# Edits to a nanobody against a response regulator receiver

The target is a response regulator receiver from Bacteroidota.

Target sequence: MPLPKKNFEVLIVDDDDMTVFLHQVYVKENEFHLDPKSFYNGKDAVEYFETYFNASKHYCVLLDINMPILNGWEFMDHIIEKGMNKNVSVIILTSSINTADREKAKHYDLVIDYIEKPLSSDYLSQLKTQDKMKAFF

Starting nanobody, numbered sequentially along the chain: QVQLQESGGGLVQPGGSLRLSCAASGFTFSSNSMYWVRQAPEKGLEWVSTITPNGGSTIYKDSVKGRFTVSRDNAKNTLYLQMNSLKPEDAAQYYCATLVYNGVVTAYRGQGTQVTVSS

Structure prediction before any mutation:
């Protein structure tokens, strides 16, 4: 039984429409969130945060790095610069694991994992038990 | 309002064929990729096929390649799935779906149509 808290949001930020579609399906099917918000680039995601950010909410962002317009690194840099990072947990999703990007991700405190896409139902179930997530499940 | 309505499901014997249709309204059909997904009892949703806006590219789950054909008629706002050589494991509720962009990307699907395969 899902308990979507009004203080918890999921964002899917990825320029590939098939990936966005699959992650929308898996997030809803797992009951991780009933209404994930999706964006095709980092700029649209930044604009969403600038418009709707609420310091009483926590945001789980399923983030692709390689996007046009504003990439995933630039998105996270913006969130940190605006002081929103305490409210944001990022899972970096990549089509191919890259050692340099994995090492770079470690310098971003808001990043809680770096994994290969697509998500699995098992992974979402594990994520529900993590300290930053478990209050919402 | 985005609406998707599937039809054409039914009961068929193994090796048989069905053609599913999905009538779409409330968005610019010809500008959107379309998807078929399915759900068998006590199973999760499973992606089946994707077709690009102009119909120029199609992608299939490996288990249905060569047996299923996705197509679209943009003049009629209709998506199709021709299913040949049906197997018991293809039995499921079939849904058409799309992503609609309006500042935010939102997924929509219909109520589905049931495909039953039994001897």
């Amino acid at each position: 039984m899902p308990l979507p808290k009004k203080n918890f949001e999921v964002l899917i930020v990825d320029d590939d429409d098939m990936t966005v579609f699959l992650h929308q399906v898996y997030v809803k099917e797992n009951e991780f969130h009933l209404d994930p918000k999706s964006f095709y680039n980092g700029k649209d995601a930044v604009e969403y945060f600038e418009t709707y950010f609420n310091a009483s909410k926590h945001y789980c962002v399923l983030l692709d790095i390689n996007m046009p317009i504003l990439n995933g690194w630039e998105f996270m840099d913006h969130i940190i610069e605006k002081g929103m990072n305490k409210n944001v947990s990022v899972i970096i999703l990549t089509s191919s694991i890259n050692t340099a990007d994995r090492e770079k991700a470690k310098h971003y405190d808001l990043v809680i994992d770096y994994i290969e896409k697509p998500l699995s139902s098992d992974y979402l179930s594990q994520l529900k038990t993590q300290d930053k997530m478990k209050a919402f499940f | 309002q985005v609406q998707l309505q599937e039809s054409g499901g039914g009961l068929v014997q193994p090796g048989g064929s069905l053609r599913l249709s999905c009538a779409a309204s409330g968005f610019t059909f010809s500008s959107n990729s379309m998807y078929w997904v399915r759900q068998a009892p006590e199973k999760g949703l499973e992606w089946v096929s994707t077709i690009t806006p102009n119909g120029g590219s199609t992608i299939y789950k490996d288990s249905v390649k060569g047996r299923f054909t996705v197509s679209r008629d943009n003049a009629k706002n209709t998506l199709y799935l021709q299913m040949n050589s049906l197997k018991p494991e293809d039995a499921a509720q079939y849904y058409c779906a799309t992503l609609v962009y309006n500042g935010v990307v939102t997924a929509y699907r219909g109520q589905g149509t049931q495909v039953t395969v039994s001897s």

Every structure and binding outcome here is a prediction, not a measurement.

1. The first mutant combines S31D in the binder's CDR1 with L99V, Y101D and V104I in CDR3. S31 has no steady partner; L99 touches target D17, V20 and F21; Y101 lies against target Y40 and hydrogen-bonds to D44; and V104 meets target F39. The set is predicted to impair binding. No reliable binding arrangement emerges, and no one edit can be blamed. The starting sequence remains the working design.

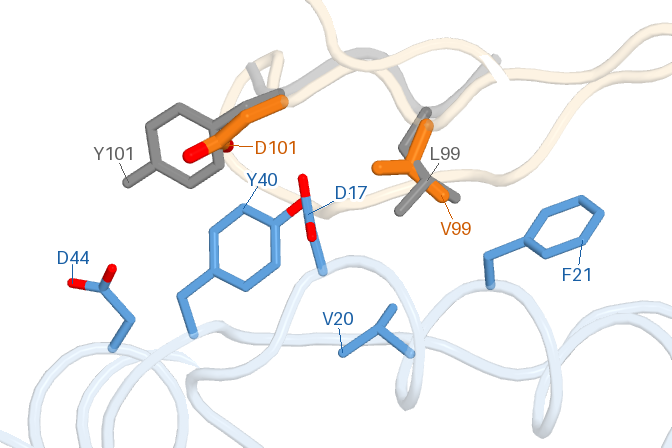
L99V and Y101D, with old side chains in gray, new ones in orange, and target D17, V20, F21, Y40 and D44 in blue. Only one of the repeated predictions is pictured each time, with dashes for its possible hydrogen bonds; the text follows the consensus of the predictions, so the two can differ.

2. V105F changes a CDR3 valine that rests against target V20, S38 and Y40, and whose backbone hydrogen-bonds to Q24 and the S38 backbone. The mutant is predicted to bind far worse. It cannot be placed with confidence, perhaps because a phenyl ring is too large for a spot where the two backbones meet.

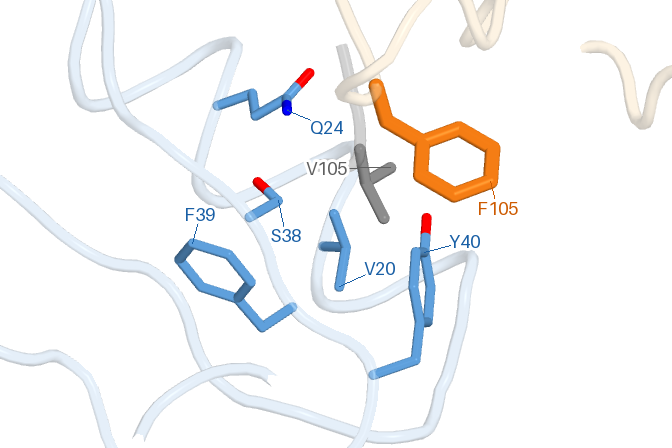
V105F beside target V20, Q24, S38, F39 and Y40.

3. S33Y replaces a CDR1 serine that hydrogen-bonds to target D17, while V105Y replaces the valine beside target V20, S38 and Y40. The pair is far inferior by the score. The complex is too uncertain to assign contacts, though either ring could crowd a site that held a small residue.

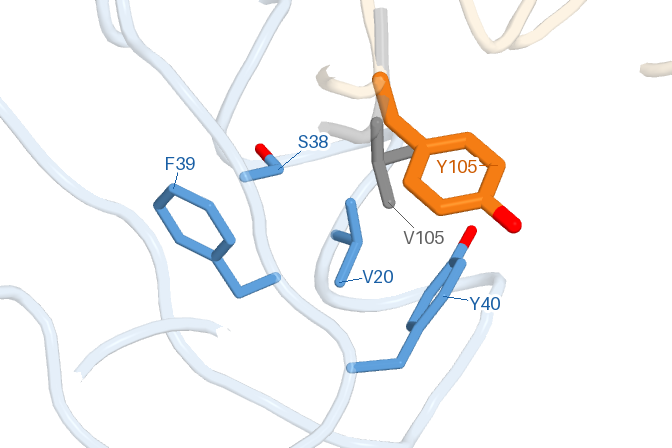
V105Y with target V20, S38, F39 and Y40.

4. S33Y now accompanies three CDR3 edits, L99V, V105R and T106N. S33 bonds to target D17, L99 touches the helix carrying it, V105 pairs with target S38, and T106 has no lasting contact. This mutant is expected to be a much weaker binder. It finds no convincing fit; lost nonpolar packing may contribute, but the edits cannot be separated.

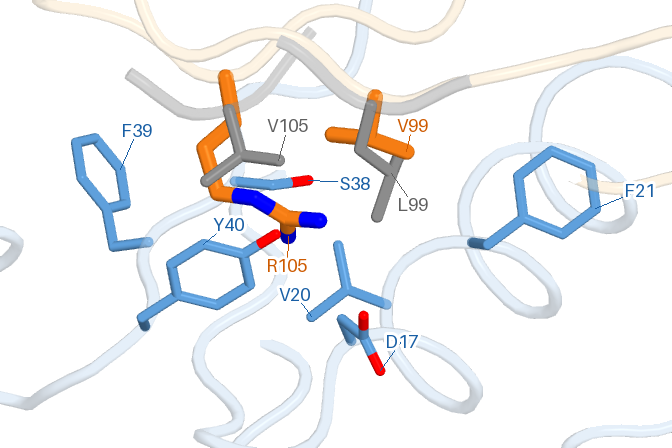
V105R and L99V, overlaid on the working design's pose, near target D17, V20, F21, S38 and Y40.

5. Y35K alters a CDR1 tyrosine that hydrogen-bonds to target D17 and leans on F21, and A107N alters a CDR3 alanine touching target Q24. Together they are predicted to be very harmful. The binder's position becomes uncertain. Lysine might pair with an aspartate, but it lacks a ring to set against target F21, which is one possible cause.

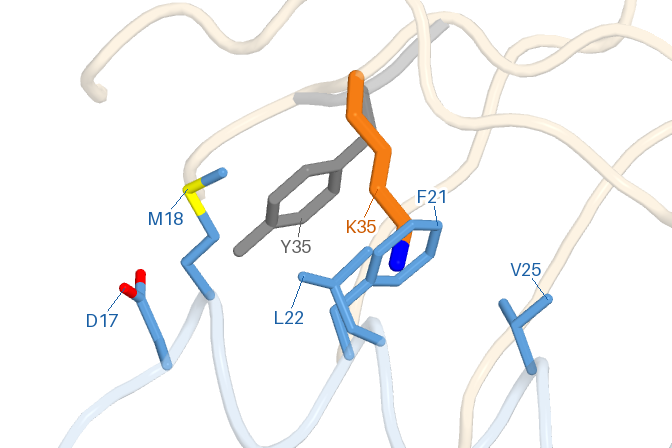
Y35K, superimposed on the working design's pose, with target D17, M18, F21, L22 and V25.

6. S33D puts an acid in place of the serine bonded to target D17. The edit is predicted to be harmless but no real help, so the working design keeps serine. The hydrogen bond gives way to a close approach of like charges, and binder Y35, W47 and L99 each lose some packing. New backbone hydrogen bonds, from binder L45 to target Y26 and binder A107 to target Q24, may compensate.

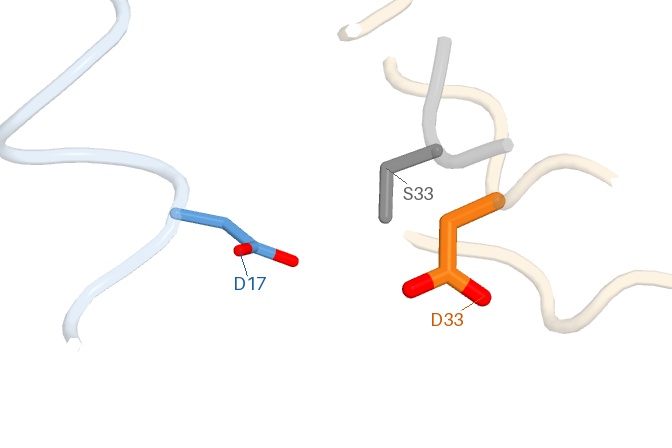
S33D next to target D17.

7. V104I lengthens the CDR3 side chain that touches target F39. It is predicted to improve binding and enters the working design. Isoleucine keeps that contact and also reaches target K37, so its extra carbon probably covers more of the target's strand.

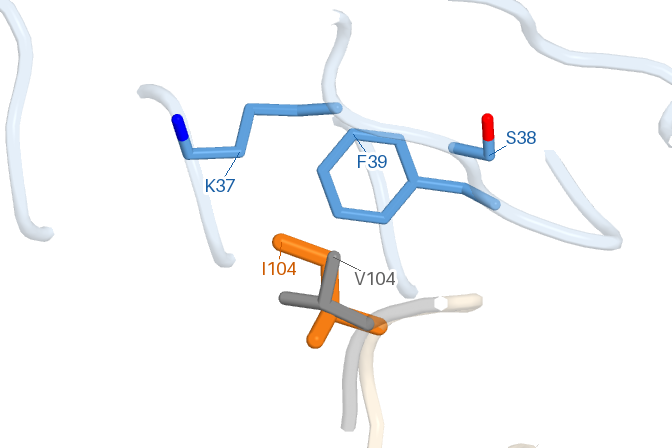
V104I alongside target K37, S38 and F39.

8. S33N changes the serine bonded to target D17, and A97Y enlarges a CDR3 alanine touching target F21. The mutant is superior by the score, and both edits carry forward. N33 both bonds to and presses against D17, Y97 spans target F21 and V25, and binder framework residue W47 gains contact with F21. Fuller coverage of this helix is a plausible reason, though neither edit can take sole credit.

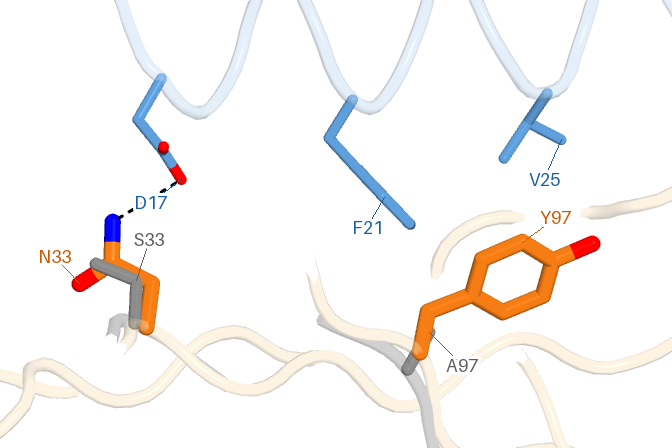
A97Y and S33N with target D17, F21 and V25.

9. Y101E replaces the tyrosine touching target Y40 and bonded to D44, while V105Y replaces the valine now lying along target S38, F39 and Y40. The pair is predicted to impair binding severely. No dependable complex results, in keeping with the idea that position 105 has no room for a ring.

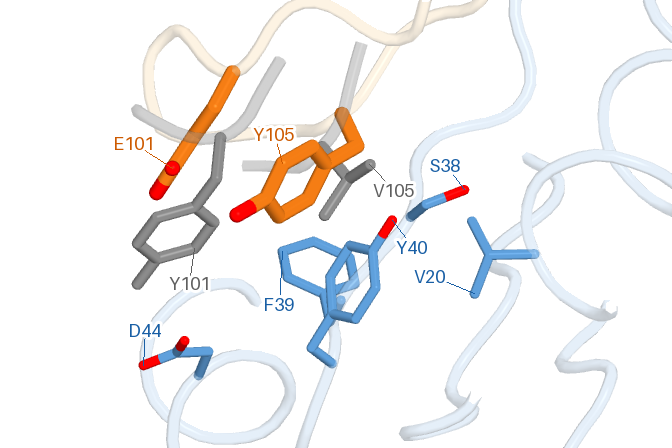
V105Y and Y101E near target S38, F39, Y40 and D44.

10. N33Q, Y35V, Y97R and A107E all face the target helix. N33 and Y35 bond to target D17, Y35 also touches M18 and F21, Y97 covers target F21 and V25, and A107 meets target Q24. The mutant is predicted to bind much worse. Its placement is unresolved. Removing two rings and bringing charge to a largely hydrophobic surface could account for this.

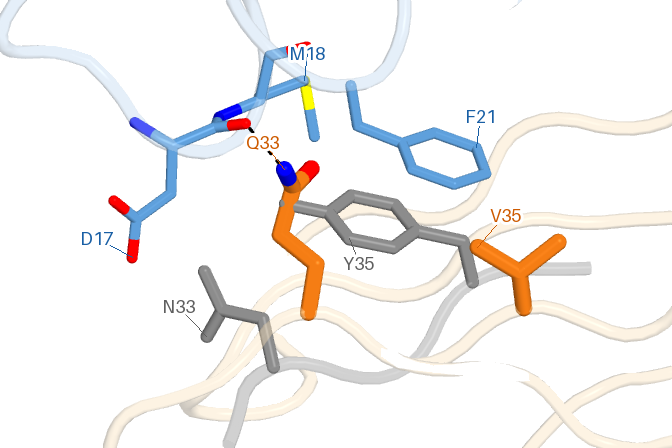
Y35V and N33Q beside target D17, M18 and F21.

11. N33S restores serine opposite target D17, together with Y97I, Y101D and A107N. On the target, the old Y97 covers F21 and V25, Y101 engages Y40 and D44, and A107 touches Q24. The combination is expected to be a stronger binder and becomes the working design. S33 bonds to D17, I97 retains F21, N107 adds a hydrogen bond to Q24, and binder I104 gains target Y48. D101 still touches Y40 but sits near the like charge of D44, and binder L99 loses D17. The new contacts may outweigh these costs, although no edit is isolated.

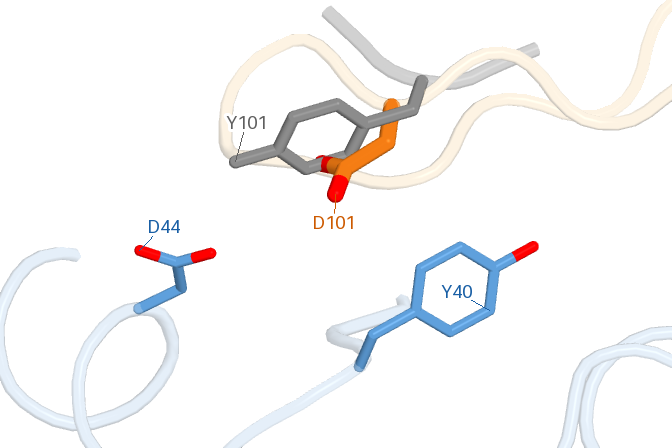
Y101D with target Y40 and D44.

12. V105L adds one carbon to the valine against target S38, F39 and Y40. The edit is predicted to be very harmful. Leucine keeps those contacts and the backbone bond, and even reaches target V20, while binder Y35 loses target M18. The contacts hardly explain so large a drop; the longer side chain may strain the fit.

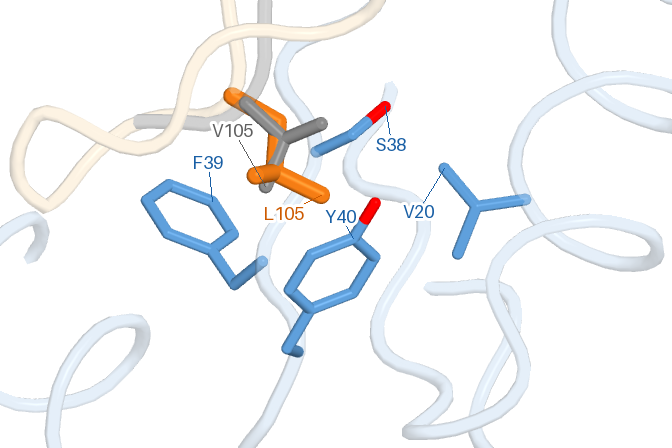
V105L among target V20, S38, F39 and Y40.

13. V105R changes the same valine on the target strand, and N107A removes the amide bonded to target Q24. The mutant is far inferior by the score. It has no trustworthy bound position. A long, charged arginine probably fits poorly in the valine's space, and the missing hydrogen bond may add to the cost.

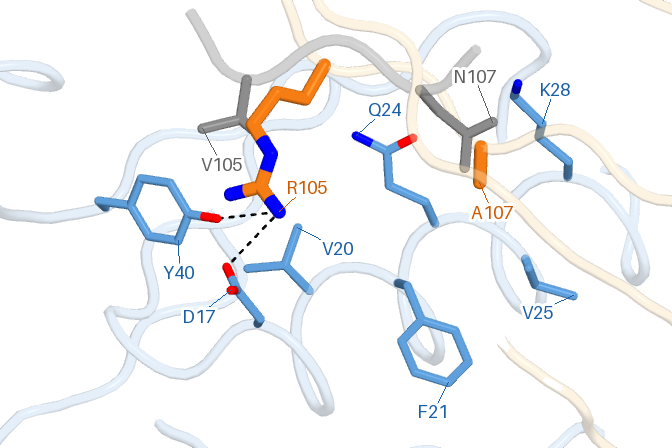
V105R and N107A near target V20, F21, Q24, K28 and Y40.

14. G103R replaces a CDR3 glycine that only grazes target S38, F39 and D44, and I104Y replaces the isoleucine against target F39 and Y48. The pair is predicted to bind far worse. R103 hydrogen-bonds to target Y52, and Y104 touches target K37 and F39 but not Y48. Binder L99 regains target D17, while V105 loses target F39. The larger residues may unsettle the loop's seating on the strand.

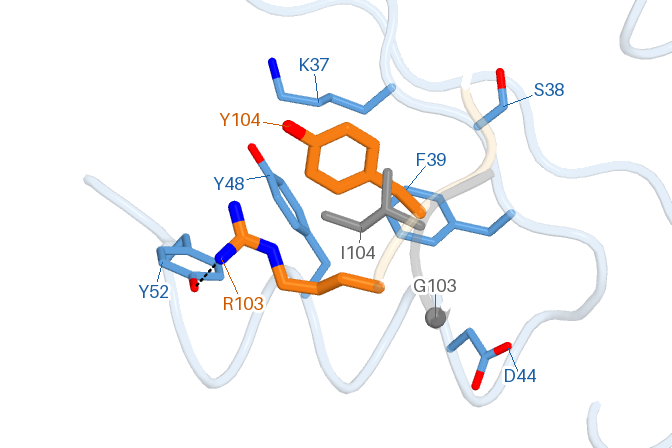
I104Y and G103R with target K37, F39, D44, Y48 and Y52.

15. S33N, Y35W, I97N and V105I come together. S33 and Y35 bond to target D17, Y35 and I97 touch target F21, and V105 pairs with target S38. This mutant is expected to be a far weaker binder. Its contacts cannot be assigned reliably. Added bulk at 35 or 105, or a polar amide at 97, could each be responsible.

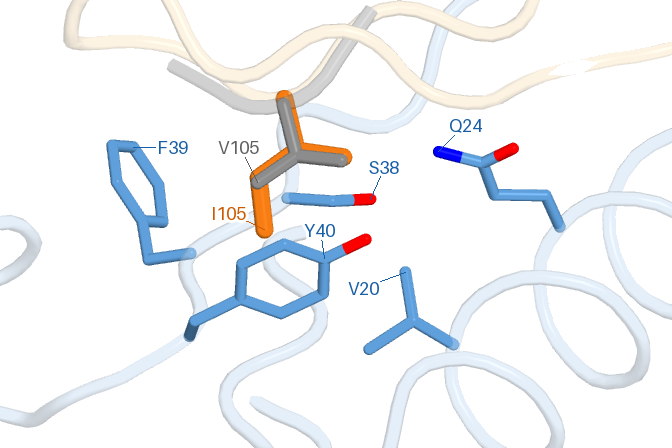
V105I, overlaid on the working design's pose, beside target V20, Q24, S38, F39 and Y40.

16. L99V, on its own, shortens the leucine resting on target V20 and F21. It is predicted to impair binding greatly. Valine keeps F21 but loses V20, suggesting that leucine's reach matters as well as its hydrophobicity. This edit may also have contributed to the losses in mutants 1 and 4.

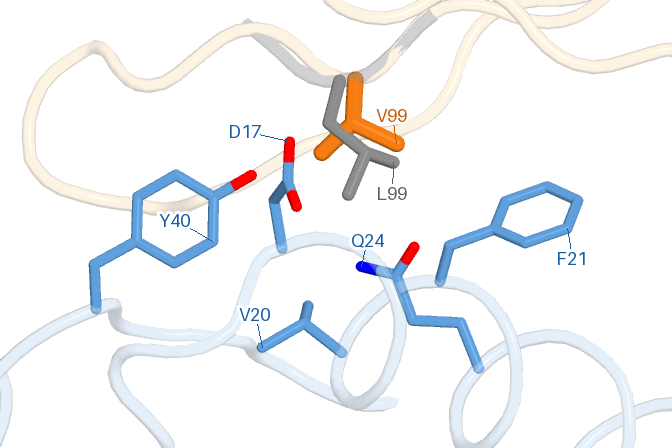
L99V with target D17, V20, F21, Q24 and Y40.

17. G103H gives a side chain to the glycine that skims target S38, F39 and D44. The mutant is predicted to bind much worse. No well-defined complex forms in the model. The loop may need glycine's backbone freedom, or there may be too little room for a ring.

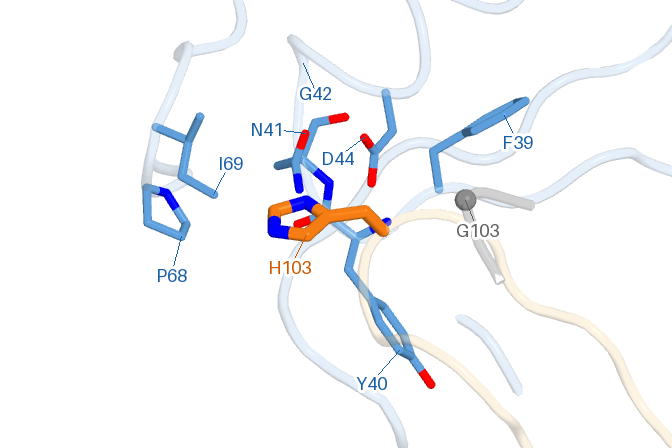
G103H, superimposed on the working design's pose, near target F39, Y40, N41, G42 and D44.

The best design overall is mutant 11, which differs from the start by A97I, Y101D, V104I and A107N. It is predicted to bind far better than the start, with a confidently modelled interface.

Final sequence: QVQLQESGGGLVQPGGSLRLSCAASGFTFSSNSMYWVRQAPEKGLEWVSTITPNGGSTIYKDSVKGRFTVSRDNAKNTLYLQMNSLKPEDAAQYYCITLVDNGIVTNYRGQGTQVTVSS

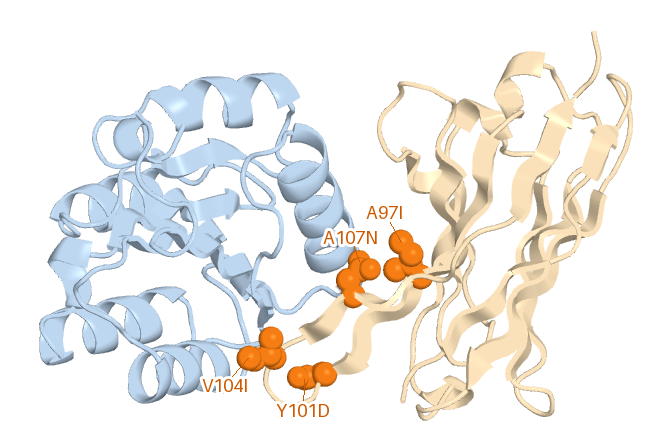
The final complex, with the target in pale blue, the binder in pale orange, and side chains that differ from the start as orange spheres.

The predictions favor a binder that covers both the target's helix around F21 and its strand around S38. On the helix, they favor hydrophobic packing from binder Y35, V37, W47, I97 and a full-length L99, with L45 and T50 touching target V25 and M18, respectively. Polar partners suit the edges of this patch: Y35 and a small residue at binder position 33 for target D17, and N107 for target Q24.

Along the strand, they favor glycine at binder position 103, isoleucine at 104, and valine at 105, whose backbone pairs with target S38. Position 101 can meet target Y40 with either tyrosine or aspartate. The edits to avoid are shortening L99, adding bulk at G103 and enlarging V105, where even leucine is predicted to be very harmful. Replacing Y35 also looks unfavorable, although it is tested only alongside other edits.